# Nanobody variants against protein YffB

The target is protein YffB from Pseudomonadota.

Target sequence: MTQIFGIKNCDTIKKAKKWLDENQVEYTFHDYRVDGLDRNWLEKTESQLGWEKLLNQRGTTFRQLSDEQKHNLDRESAIELMLSAPAMIKRPVLIHNEQYFLGFKPADYEVIFNS

Starting nanobody, numbered sequentially along the chain: EVQLVESGGRLVRTGGSLRLSCAASGRTESVRFMGWFRQAPGKEREVVAAILLSGGKAWHADFVKGRFTISRDNAKNTVYLQMNSLKPEDTAVYYCAADRGGSATSDYDYWGQGTQVTVSS

All structures and binding effects are computational predictions, with no experimental measurement behind them.

## R32K

The CDR1 substitution R32K is superior to the starting nanobody by the score. Arginine hydrogen-bonds to target Q48 and rests against target F101, whereas lysine lies against target Q99. These contacts do not readily explain the gain, since a hydrogen bond is lost. The mutant becomes the template, the best design so far and the basis for further substitution.

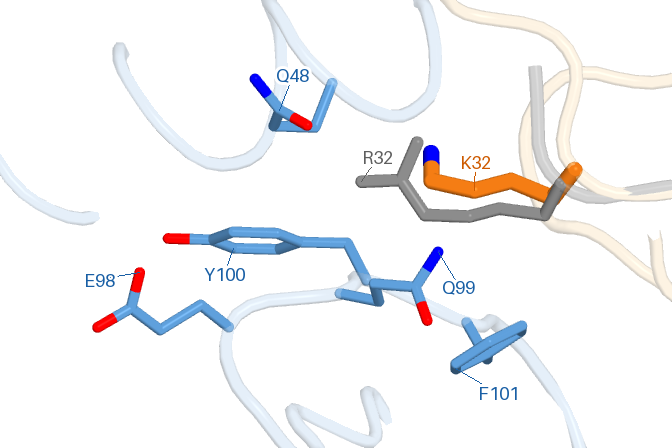
R32K is shown with the old side chain in gray, the new one in orange, and target residues including Q48, Q99 and F101 in blue. Each close-up shows one of several predicted models, with close polar atoms joined by dashes; a bond that most other predictions lack is treated as absent in the text.

## K57N

K57N, in CDR2, is far superior by the score and is carried forward. Lysine lies along target V111, N114 and S115 without hydrogen-bonding to them. Asparagine keeps the V111 contact and hydrogen-bonds to the backbone of V111 and N114. Its short amide probably suits the backbone groups left available where the target's last helix ends.

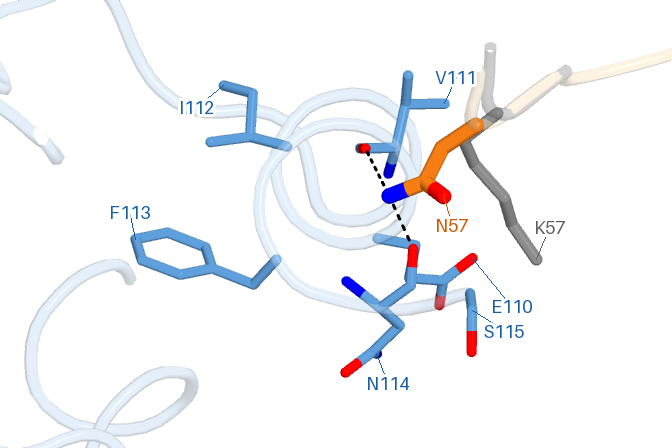
K57N is shown beside target V111, N114 and S115.

## S103L

By the score, the CDR3 mutant S103L is inferior to the template and is set aside. Serine hydrogen-bonds to target K105 and D108. Leucine touches both, as well as target G103 and F104, but its side chain cannot form hydrogen bonds. Although binder T105 gains a bond to target D108, a small hydroxyl group appears to suit this charged patch better than a bulky hydrocarbon.

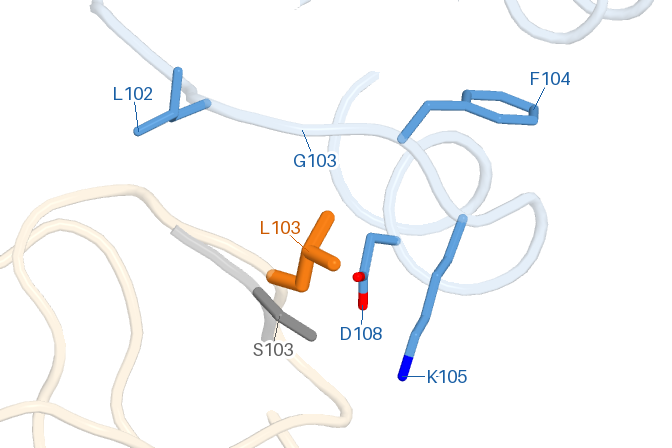
S103L is shown with target G103, F104, K105 and D108.

## L52E

L52E in CDR2 gives a far inferior score, so leucine stays. Leucine sits against the hydrophobic target residues F101, V111 and I112, of which glutamate retains only V111. The hydrogen bonds from binder S54 to target Q99 and from binder S103 to target K105 also disappear. The likely cost is a carboxylate placed against a nonpolar surface, which new backbone bonds from CDR3 do not offset.

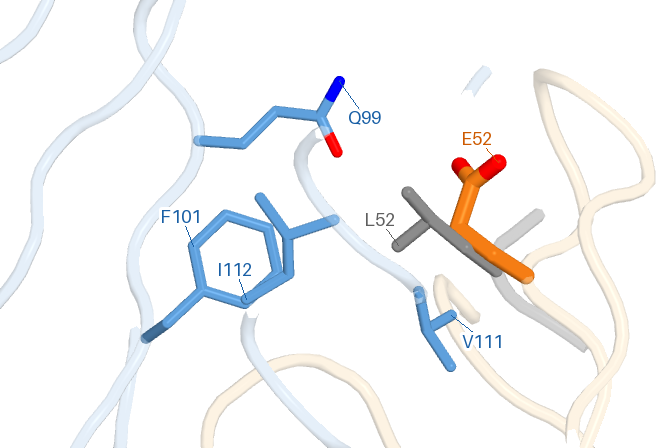
L52E is shown with target Q99, F101, V111 and I112.

## K32N

The K32N mutant is inferior by the score and is not retained. Lysine in the template contacts target Q99 and F101. Asparagine hydrogen-bonds to Q99 and still touches F101, while binder S103 loses its bond to target K105. That loss may contribute, but the contacts at position 32 give no clear reason for the decline.

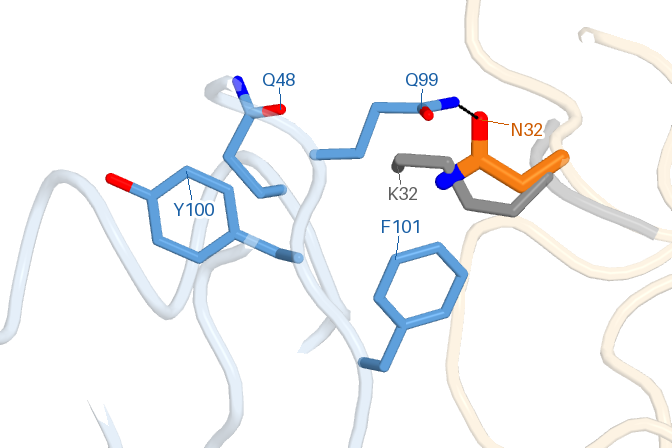
K32N is shown near target Q48, Q99 and F101.

## S30R

S30R in CDR1 leaves the score essentially unchanged, and the template keeps serine. Serine only grazes target Q48, whereas arginine lies against target S47 and Q48 and hydrogen-bonds to the S47 backbone. The cost of ordering a long, flexible side chain at the edge of the interface may cancel the value of these contacts.

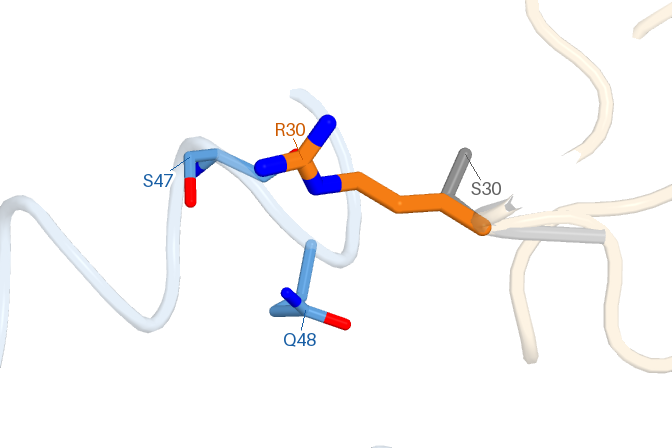
S30R is shown beside target S47 and Q48.

## S106R

With S106R in CDR3, the score is inferior to that of the template, which stands. Serine hydrogen-bonds to target K105. Arginine instead brings its positive charge close to that lysine, and binder S103 also loses its bond there. Charge repulsion and the lost hydrogen bonds plausibly account for the result.

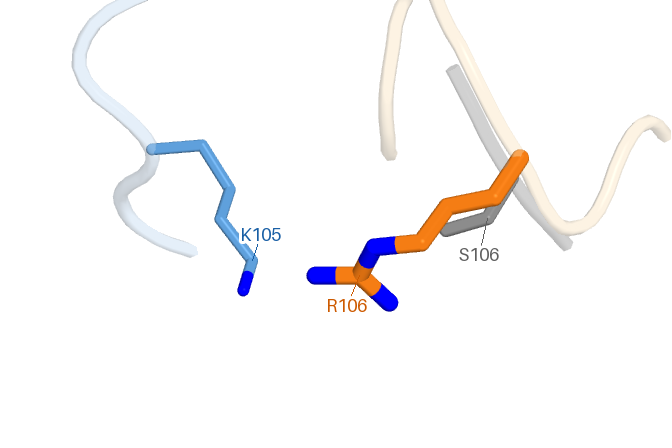
S106R is shown next to target K105.

## S30N and N57R

Together, S30N and N57R are about level with the template by the score, and neither is adopted. Binder N30 turns a marginal contact with target Q48 into a hydrogen bond. Binder R57 touches target V111 and N114, keeping the bond to the N114 backbone but losing the one to V111. Both substitutions may be nearly neutral, or their effects may offset each other.

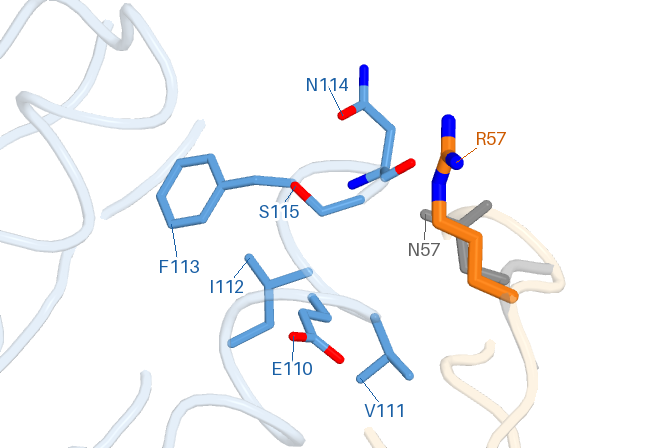
N57R is shown with target V111, N114 and S115.

## A104V

A104V in CDR3 is superior by the score and joins the template. Both residues make a backbone hydrogen bond to target D108, but valine also reaches target F101, V111 and I112. Its branched side chain probably fills this hydrophobic patch more fully than a methyl group can.

The surrounding contacts shift as well. Binder K32 and L52 lose contact with target F101, and binder F33 with target I112. Meanwhile, binder W59 meets target A107, and binder R100 engages target Q48 and the S47 backbone.

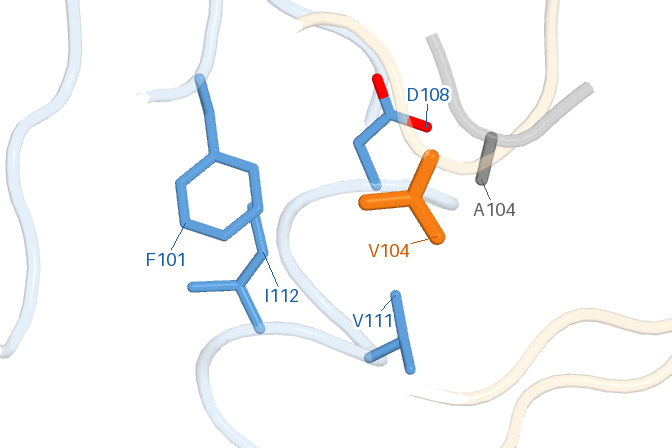
A104V is shown with target F101, D108, V111 and I112.

## N57V and R100I

The double mutant N57V with R100I is far inferior by the score and is dropped. In the template, binder N57 hydrogen-bonds to the backbone of target V111, and R100 in CDR3 to that of target S47. The mutant cannot be placed reliably on the target, so its contacts are unknown. Neither new side chain could make those bonds, which may explain the decline, but their separate effects are unresolved.

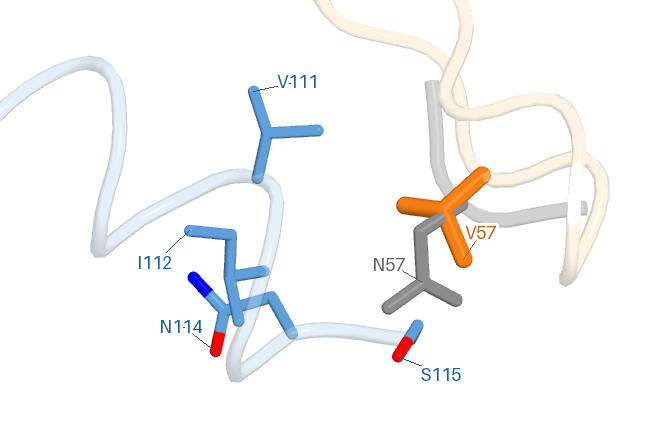
N57V is shown with target V111, I112, N114 and S115.

## F33L and G102S

Combining F33L in CDR1 with G102S in CDR3 yields a far inferior score, leaving the template as it is. Binder F33 rests against target F101, while leucine has no stable contact with the target. Binder G102 pairs backbone to backbone with target strand residues Y100 and L102. Serine keeps the L102 bond and adds one to target K53, but loses the Y100 bond, and binder G101 no longer bonds to K53. Lost aromatic packing, disturbed strand pairing or both could be responsible.

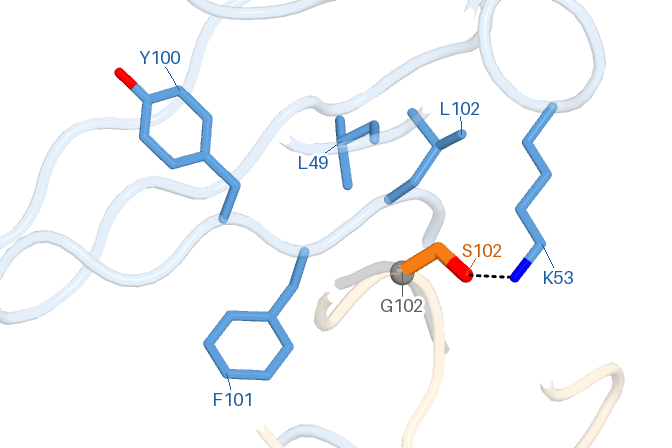
G102S is shown with target K53, Y100, F101 and L102.

## V104L

V104L is far inferior to the template by the score, and valine is kept. Leucine preserves the backbone bond to target D108 and touches D108 and V111, but gives up valine's contacts with target F101 and I112. The bonds from binder G102 to target Y100 and from binder R100 to target S47 are also lost. The longer side chain seems to fit the patch poorly and unsettle the neighboring loop.

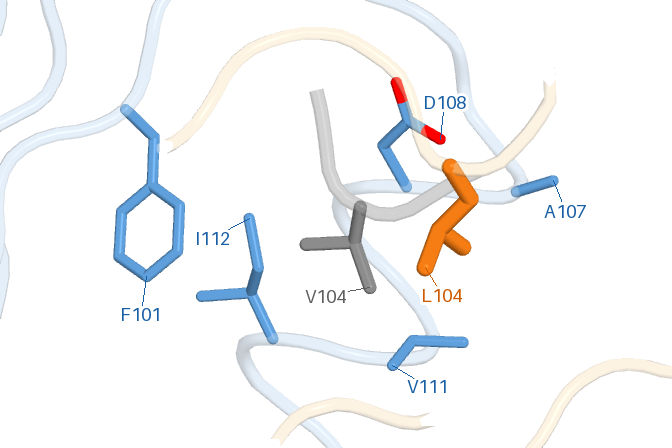
V104L is shown among target F101, D108, V111 and I112.

## N57Y

The score for N57Y is far inferior, so the substitution is discarded. Tyrosine lies along target V111, N114 and S115 but lacks asparagine's bond to the V111 backbone, much as the original lysine did. Binder R100 also disengages from target S47 and Q48. Taken with the other mutants at position 57, this suggests that bonding to the target backbone matters more here than covering its surface.

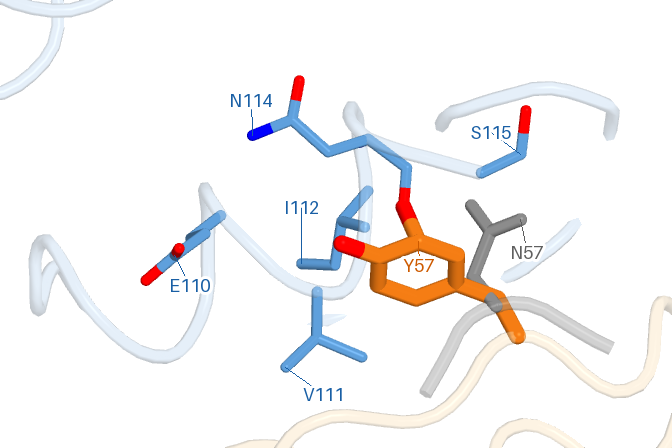
N57Y is shown alongside target V111, N114 and S115.

## K32R

K32R, which restores the starting residue, is superior by the score and enters the template. Lysine by now only brushes target Q99, whereas arginine settles against it, although binder S54 loses its hydrogen bond to that residue. The order of the two side chains is thus the reverse of that in the starting background. In both comparisons the favored one makes the fuller contact with Q99, and the intervening substitutions may determine which can do so.

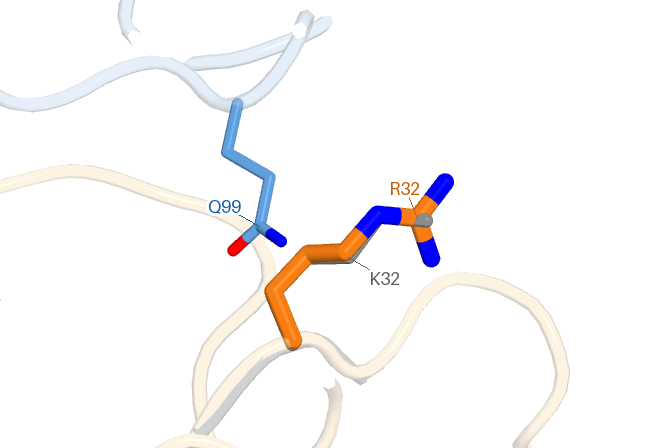
K32R is shown beside target Q99.

## D107G and D109Q

The CDR3 pair D107G and D109Q is superior by the score, and both are carried forward. Glycine keeps the backbone hydrogen bond that binder D107 makes to target K53. Glutamine gives up the salt bridge between binder D109 and K53 and finds no lasting partner on the target. The contacts do not explain the improvement, and neither substitution can be credited alone.

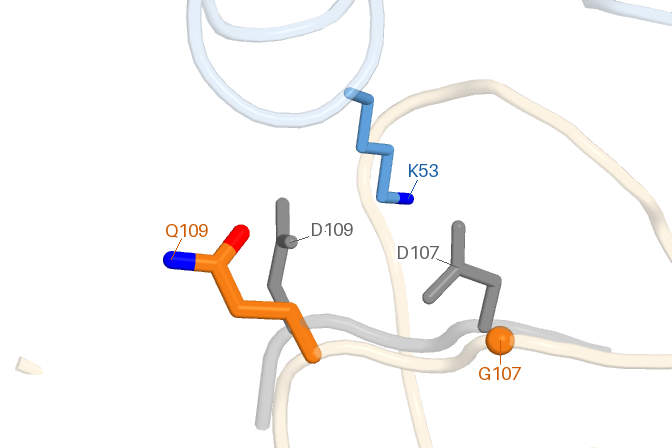
D107G and D109Q are shown with target K53.

## F33R

F33R is far inferior by the score, and phenylalanine remains. The aromatic ring contacts target F101, whereas arginine makes no persistent target contact. Binder R32 also loses target Q99, and binder L52 loses target V111. A charged side chain probably cannot replace the ring at this nonpolar surface.

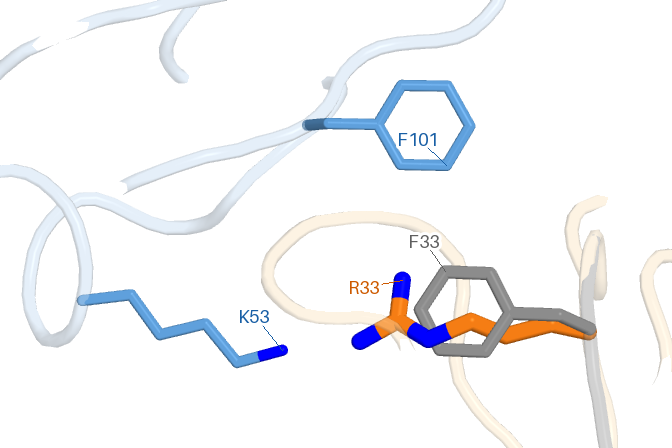
F33R is shown with target K53 and F101.

## Final design

The best design overall carries K57N, A104V, D107G and D109Q, with position 32 back at arginine. It is far superior to the starting nanobody by the score, and its interface is predicted with confidence.

Final sequence: EVQLVESGGRLVRTGGSLRLSCAASGRTESVRFMGWFRQAPGKEREVVAAILLSGGNAWHADFVKGRFTISRDNAKNTVYLQMNSLKPEDTAVYYCAADRGGSVTSGYQYWGQGTQVTVSS

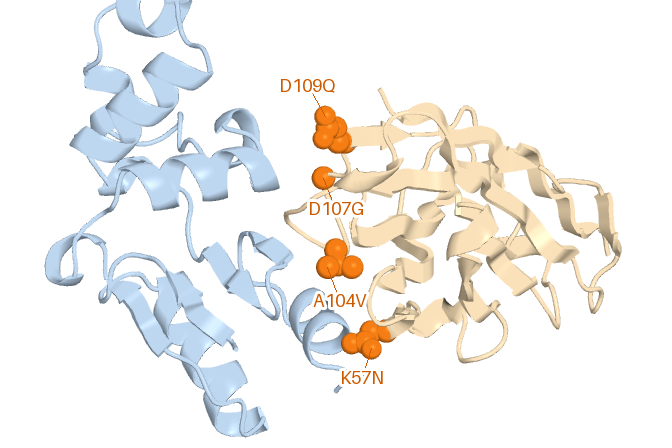
The final complex is shown with the target in pale blue, the binder in pale orange and the side chains that differ from the start as orange spheres.

## What the target asks of a binder

The predictions favor well-fitted hydrophobic side chains against target F101, V111 and I112: phenylalanine at binder position 33, leucine at 52 and valine at 104. At position 57 they favor a polar group that bonds to the target backbone, as asparagine does. At position 32, the choice between lysine and arginine depends on the rest of the binder.

In CDR3, the favored design pairs G102 with the target strand and places small hydroxyl groups at 103 and 106, near target D108 and K105. Binder R100 bonds to the target S47 backbone, and binder D99 keeps a salt bridge to target K53, while the aspartates at 107 and 109 can be replaced together.

The predictions disfavor arginine at 33 or glutamate at 52 against the hydrophobic patch, leucine at 103 or 104, positive charge at 106 beside target K105, and side chains at 57 that give up hydrogen bonding to the target backbone.